# Shaping an antibody Fv against a bacterial antitoxin

How does an antibody hold a surface made largely of loops, where hydrophobic side chains, charged groups and exposed backbone lie close together? Covering the hydrophobic parts is favorable, but any polar group that loses its water needs a new partner. This site on a bacterial antitoxin poses that problem.

Target sequence: MGTMEDRIIVNPKIMLGKPVIKGTRITVEVILEKLAAGFTKEEILLDYPRLTEKDVHAVLEYASKLVRKLEPPKYAQTPFAKISR

Starting Fv: VH: QVQLVQSGGEVKKPGASVKVSCKASGYTFTDYPISWVRQAPGQGLEWMGWIYAGDGKANYEQKFQGRVTMTTDTSTGTAYMELRSLTSDDTAVYYCARGGYDEDLDIYTDAFGVWGQGTTVTVSS VL: DIQLTQSPDSLAVSLGERATINCKSSQSLSLSDPDDSELAWYQQKPGQPPKLLIYWASTRASGVPDRFSGSGSGTDFTLTISSLQAEDVAVYYCQQDLLSRYTFGGGTKVDIK

Structure prediction before any mutation:
Amino acid sequence: MGTMEDRIIVNPKIMLGKPVIKGTRITVEVILEKLAAGFTKEEILLDYPRLTEKDVHAVLEYASKLVRKLEPPKYAQTPFAKISR
Amino acid sequence: QVQLVQSGGEVKKPGASVKVSCKASGYTFTDYPISWVRQAPGQGLEWMGWIYAGDGKANYEQKFQGRVTMTTDTSTGTAYMELRSLTSDDTAVYYCARGGYDEDLDIYTDAFGVWGQGTTVTVSS
Amino acid sequence: DIQLTQSPDSLAVSLGERATINCKSSQSLSLSDPDDSELAWYQQKPGQPPKLLIYWASTRASGVPDRFSGSGSGTDFTLTISSLQAEDVAVYYCQQDLLSRYTFGGGTKVDIK
């Protein structure tokens, strides 16, 4: 569970500071985009020889933690919009 | 010192197979994929595939699927490329090659920074 | 698959003059940073393996003289030899390394005029 932070790094000199897999210029974003486009984990690992299954899992853990920190929109709780303080 | 040293040249008849070796030294063999690239006389470079000793994955160019097998022996740090059902179109110099490493950024690069000396395979009837 | 087209097929340049070699990709080689592309340049002399000159489109490999430079992004790339030397007579290849099914350009032969 706790290996994600060792595998994902942020360095301002690499990909404009986007999160990347350690030792590469492969962004968390690009892996998520490939998964969203329907690529399997196995197909991704063939495109990037140095990546391992643990690296793909680290990308998903990283994304999960980011999503967990987001607040949901609150508009569904008040059907009529009002400006309140 | 990082080196890739290949087996000697070979002369084959059509229909035979050839197995070229590439002995790696000076680095951790399982940390880098090894690619195979060939060059027919007077022609350009043609990527054939790679093999990664770290997890055993291999990826072959479609033209060679079914005819090529790439393997490794991690105990000796050696990569192998076997090409079967040879024709005269397979006459070429065969290179093994490895990616590089950018020390300033601590990043592995996919461009081939290390090359073997080449193995000439001649297929003649 | 990503196709690379080099031009010209050959060129002759006087000693000390500039040589310019072009490589065009069938699709973009840029990642998220438009100044970074997954393109490499190699030099090959007769009887020798290729030698890496440039990676990431413009980063000079260790030990490569300053007269070699790479530029371009996306689909259009250039290798420039700012002051051609006798030892620069060779064939030059571009290569994409964006996807692991790597492809090479057809090569450009550089000779002294």

All structures and binding outcomes here are computed, not measured. Binder residues carry the label VH or VL, unlabelled residues belong to the target, and numbering is sequential along each chain. Each variant is built from and compared with the baseline, the best design so far.

## Contacts from CDR-H3, CDR-H2 and the light chain

Q: VH I107, in CDR-H3, nestles against I14, G23, T24 and R25. Say we engineer in VH I107P. Gain, loss, or no real change in predicted binding?

A: A large loss, with no reliable bound pose. Proline restricts the backbone and removes its NH, so it may distort the loop as well as give up isoleucine's packing.

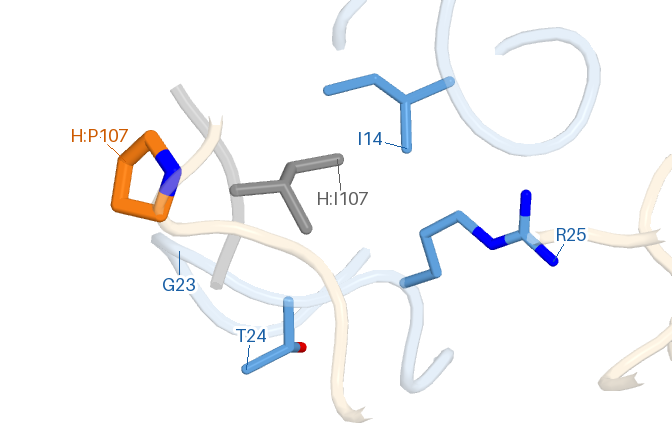
VH I107P is overlaid on the earlier pose, with the old side chain gray, the new one orange and target I14, G23, T24 and R25 blue. Throughout, dashed lines are the polar contacts of just the one model drawn; only those that persist from model to model count as bonds in the text.

Q: VH K57, in CDR-H2, hydrogen-bonds to the backbone of L45, P49 and L51, while VL S32, in CDR-L1, touches K18. Is VH K57E/VL S32T predicted to bind more strongly?

A: No, it appears to bind far more weakly, and its placement is uncertain. Glutamate cannot donate hydrogen bonds to backbone carbonyls, a plausible cause, although neither mutation is tested alone.

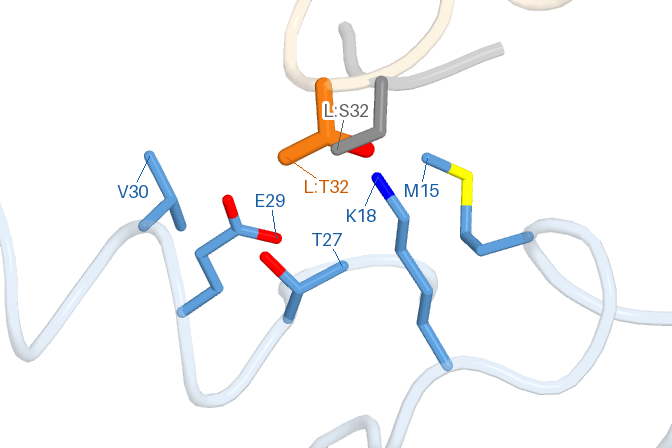
VL S32T is shown with target M15, K18, T27, E29 and V30.

Q: VL D33, in CDR-L1, rests against L16. How would predicted binding shift with VL D33E?

A: It would probably not shift. The longer side chain forms a salt bridge with K18, but hydrogen bonds to L46 and L51 disappear elsewhere, perhaps cancelling the benefit.

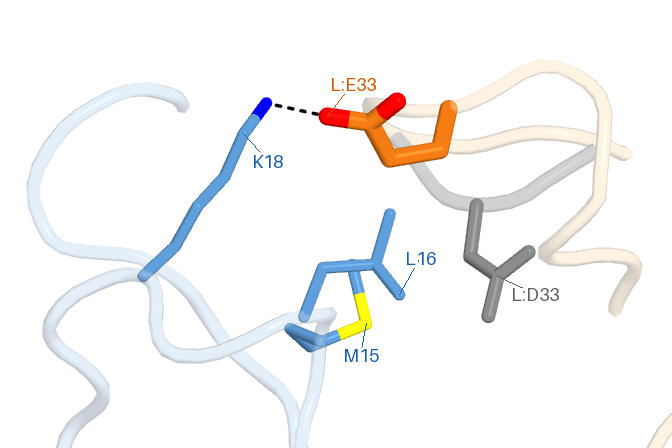
VL D33E is shown with target M15, L16 and K18.

Q: VL S100, in CDR-L3, hydrogen-bonds to the L46 backbone and touches D47 and P49. Say we introduce VL S100G. Gain, loss, or no real change?

A: A predicted gain, and this becomes the baseline. Glycine forms a backbone-to-backbone hydrogen bond with D47, while VH P33 and VH Y52 pick up contact with R50. Removing the side chain may let the two backbones approach more closely.

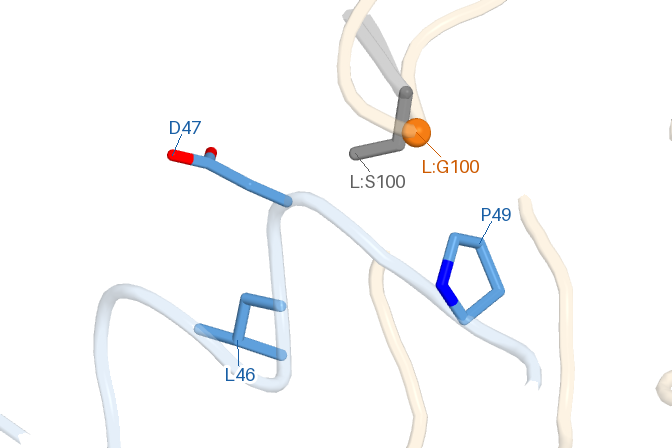
VL S100G is shown with target L46, D47 and P49.

Q: VL S32 has no lasting target contact in this baseline. Is VL S32N predicted to bind more strongly?

A: No, it appears comparable, so the baseline stays. Asparagine touches M15 and hydrogen-bonds to the R25 backbone, but these added contacts bring no evident advantage.

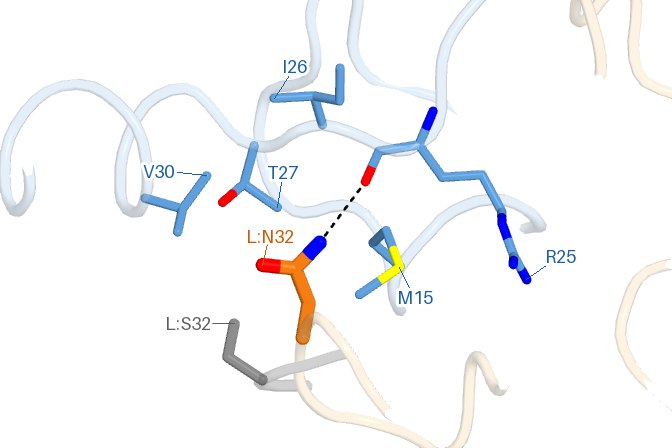
VL S32N is shown with target M15, R25, I26, T27 and V30.

Q: VH I107 still lies against I14 and the stretch from G23 to R25. How would predicted binding shift with VH I107R?

A: It would likely weaken sharply, and no dependable pose emerges. Arginine brings extra length and a positive charge next to R25. Together with the proline result, this suggests a close fit around isoleucine's branched hydrocarbon.

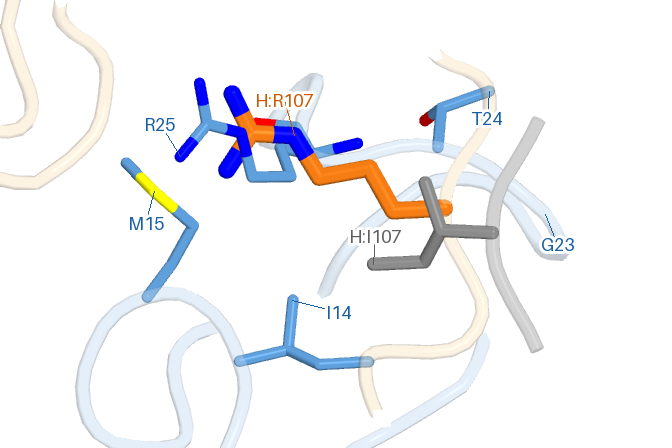
VH I107R is overlaid on the earlier pose beside target I14, M15, G23, T24 and R25.

## The L45 to L51 segment and the surface around R25

Q: VH P33, in CDR-H1, sits against P49 and R50, and VL W56, in CDR-L2, against R25. Say we make VH P33E/VL W56Q. Gain, loss, or no real change?

A: A large predicted loss, without a trustworthy pose. Both mutations replace rings with flexible polar side chains, which may cost packing on either patch.

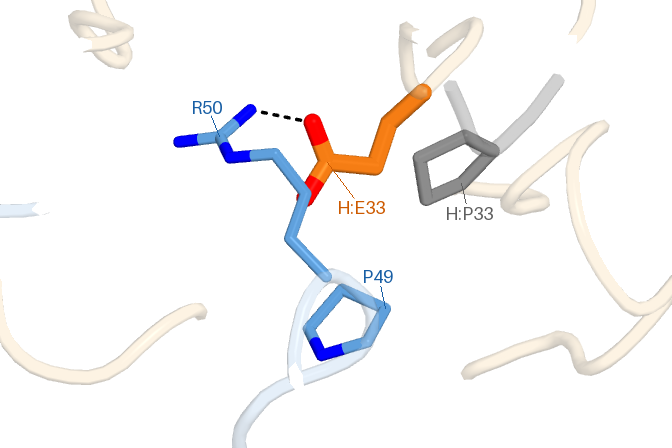
VH P33E is shown with target P49 and R50.

Q: VH K57 now hydrogen-bonds to the backbone of L45, Y48, P49 and L51, while VL S32 lacks a steady partner. Is VH K57R/VL S32N predicted to bind more strongly?

A: Yes, it appears to, and both mutations enter the baseline. Arginine bonds to the L45, P49 and L51 backbone, asparagine touches V30, and CDR-L1 gains contacts with M15, L16 and K18. Since VL S32N alone makes little difference, the gain probably needs arginine, alone or in combination. Its broad guanidinium group may suit the clustered carbonyls.

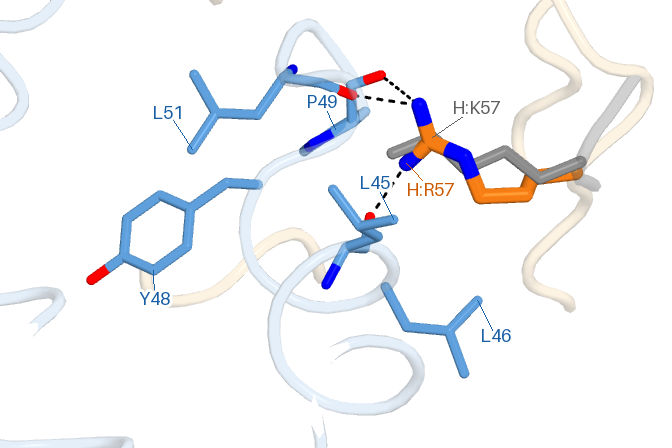
VH K57R is shown with target L45, L46, Y48, P49 and L51.

Q: VL D36, in CDR-L1, leans on M15. How would predicted binding shift with VL D36S?

A: It would likely weaken. Serine hydrogen-bonds to R25, but VL D33 loses its bond to K18 and VL P34 leaves M15 and L16. Aspartate may help position the loop, or offer useful negative charge near R25.

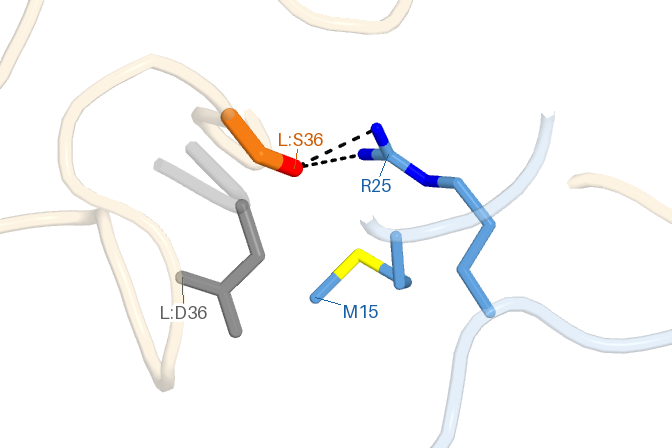
VL D36S is shown with target M15 and R25.

Q: In CDR-H2, VH G54 makes no consistent target contact and VH N59 only grazes L46. Say we engineer in VH G54P/N59K. Gain, loss, or no real change?

A: A predicted gain, and the pair is carried forward. Lysine hydrogen-bonds to the L46 backbone and forms a salt bridge with D47. Proline stays off the target but might stiffen the loop, so either mutation could contribute.

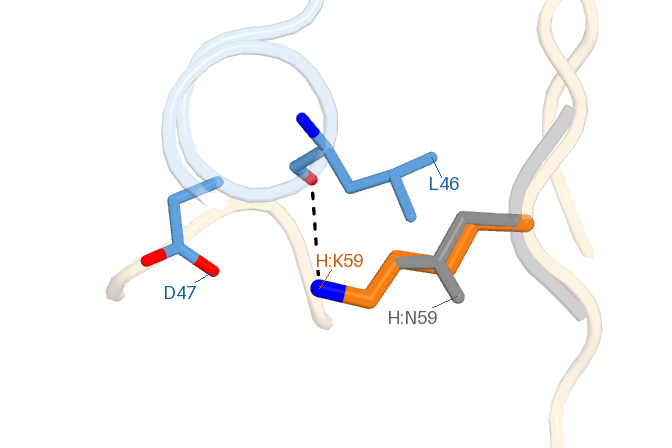
VH N59K is shown with target L46 and D47.

Q: VH W50, in CDR-H2, covers L46 and P49, and VL W56 lies against R25. Is VH W50V/VL W56Q predicted to bind more strongly?

A: No, it appears much weaker. Glutamine still touches R25, but valine loses the target, and VH P33 separates from P49 and R50. Valine may be too small to fill the space. However, VL W56Q also features in an earlier large loss and could share the blame.

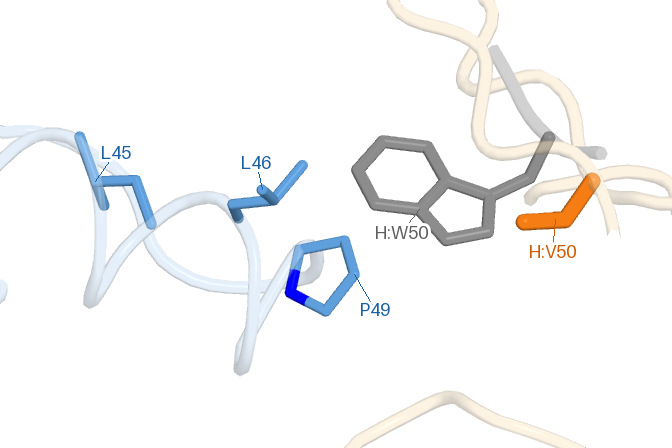
VH W50V is shown with target L45, L46 and P49.

## The heavy-chain loops around P49 and R50, with CDR-L1

Q: VH Y108, in CDR-H3, touches G23 and R50 and bonds backbone to backbone with G23. The VL D33 backbone bonds to K18. How would predicted binding shift with VH Y108F/VL D33Y?

A: It would probably not shift, and neither mutation is kept. Those contacts all survive, and the new tyrosine also touches L16. Both hydrogen bonds use the binder's backbone, which may explain the tolerance.

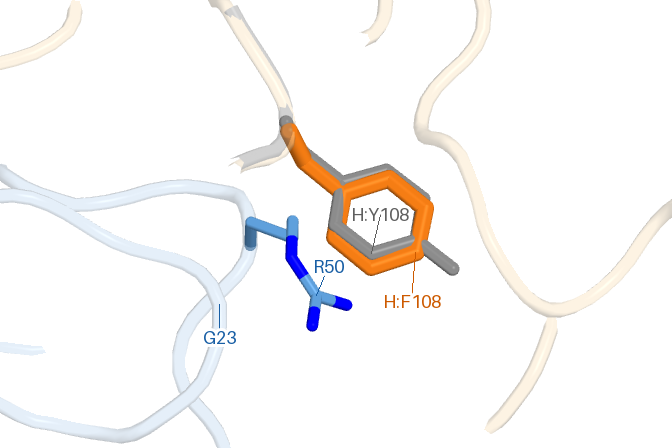
VH Y108F is shown with target G23 and R50.

Q: VH R57 bonds to the L45, P49 and L51 backbone, while VL L31, in CDR-L1, just brushes Y48. Say we introduce VH R57P/VL L31F. Gain, loss, or no real change?

A: A predicted loss. Proline holds no target contact, phenylalanine only skims K34 and Y48, and VH P33 and VH W50 lose packing. The missing arginine hydrogen bonds are a likely cause, though the pair leaves that unproven.

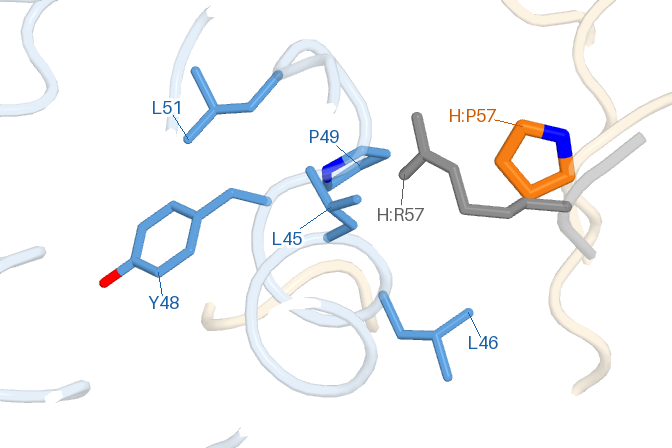
VH R57P is shown with target L45, L46, Y48, P49 and L51.

Q: VH P33 meets P49 and R50, on the same segment whose backbone VH R57 holds. Is VH P33R/R57S predicted to bind more strongly?

A: No, it appears far weaker. The new arginine touches only P49, serine makes no steady contact, and VH W50 loses L46. Disturbing two holds on one segment may compound the damage.

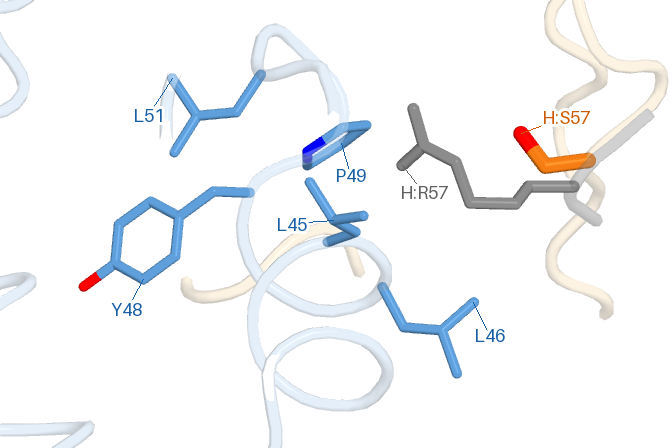
VH R57S is shown with target L45, L46, Y48, P49 and L51.

Q: VH D110, in CDR-H3, pairs with R50 in the starting design but now has no stable contact. VL D35, in CDR-L1, hardly reaches R25. How would predicted binding shift with VH D110N/VL D35E?

A: It would probably strengthen, and both join the baseline. Neither new residue steadily touches the target, although VH Y52 gains a hydrogen bond to the R50 backbone. Direct contacts do not explain this gain.

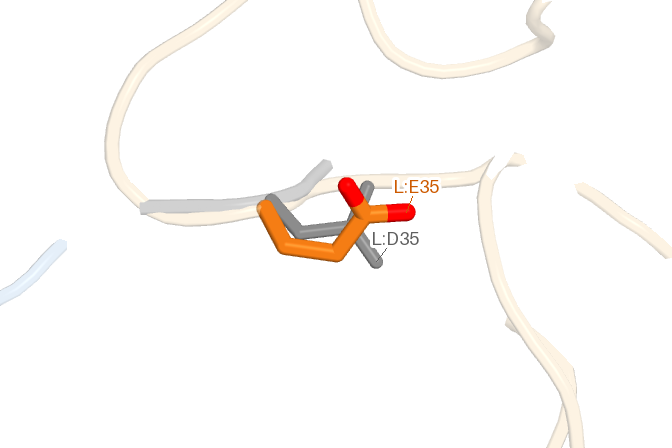
VL D35E is shown with no target residue close enough to draw.

Q: VH Y108 still contacts G23 and R50, and VL D33 still bonds to K18. Say we make VH Y108F/VL D33E. Gain, loss, or no real change?

A: No real change is predicted, so the baseline stands. Both backbone hydrogen bonds persist and phenylalanine stays against R50, again suggesting that the tyrosine hydroxyl is dispensable.

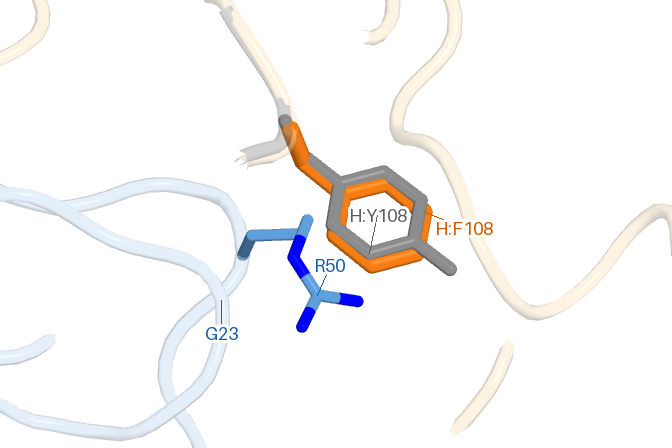
VH Y108F is shown beside target G23 and R50.

Q: VH Y52, in CDR-H2, lies against R50 and hydrogen-bonds to its backbone. Is VH Y52D predicted to bind more strongly?

A: No, it appears to bind more weakly. Aspartate loses both contacts and only grazes P49. Its charge could complement R50, but tyrosine's reach and flat ring seem to matter more.

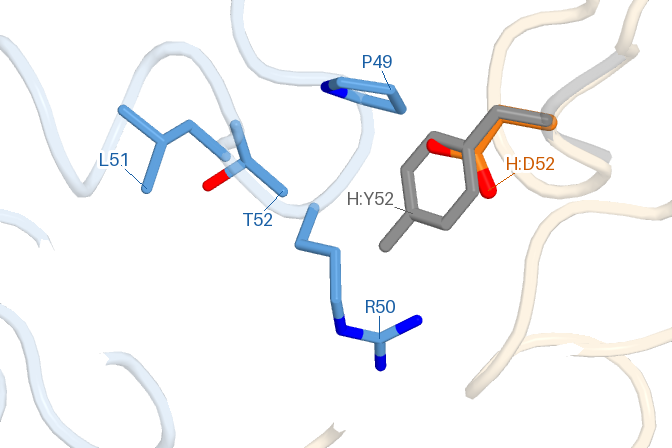
VH Y52D is shown with target P49, R50, L51 and T52.

## The whole interface

The best design combines VH G54P/K57R/N59K/D110N with VL S32N/D35E/S100G. It is predicted to bind far better than the start, with a confidently modelled interface.

Final Fv: VH: QVQLVQSGGEVKKPGASVKVSCKASGYTFTDYPISWVRQAPGQGLEWMGWIYAPDGRAKYEQKFQGRVTMTTDTSTGTAYMELRSLTSDDTAVYYCARGGYDEDLDIYTNAFGVWGQGTTVTVSS VL: DIQLTQSPDSLAVSLGERATINCKSSQSLSLNDPEDSELAWYQQKPGQPPKLLIYWASTRASGVPDRFSGSGSGTDFTLTISSLQAEDVAVYYCQQDLLGRYTFGGGTKVDIK

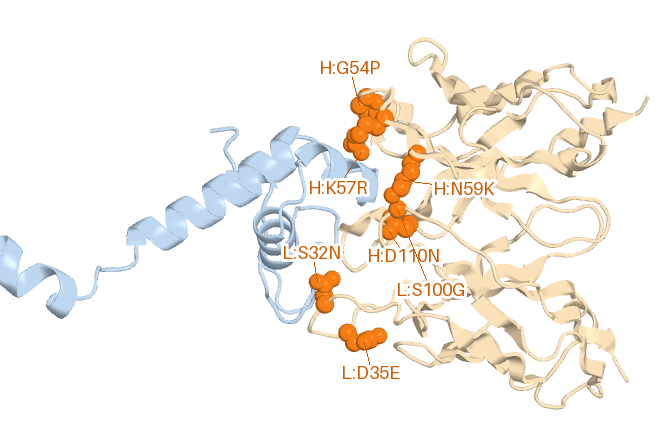
The final complex shows the target in pale blue, the binder in pale orange and the side chains that differ from the start as orange spheres.

Along the target's L45 to L51 segment, the predictions favor long, positively charged hydrogen-bond donors: VH R57 for the backbone carbonyls and VH K59 for L46 and D47. They favor rings at VH P33, VH W50 and VH Y52 to cover L46, P49 and R50, and glycine at VL 100 to meet the D47 backbone. Several of these preferences rest on paired mutations, so their individual weight is uncertain.

On the other patch, the favored design places hydrophobic VH I107 against I14 and G23 to R25, with aromatic VL W56 and acidic VL E38 at R25. VH 108 accepts tyrosine or phenylalanine, and VL 33 tolerates acidic or aromatic side chains.

The predictions argue against proline or arginine at VH 107, aspartate at VH 52 and serine at VL 36. They also disfavor combinations that remove the long donor at VH 57 or replace the packing rings with smaller or polar side chains.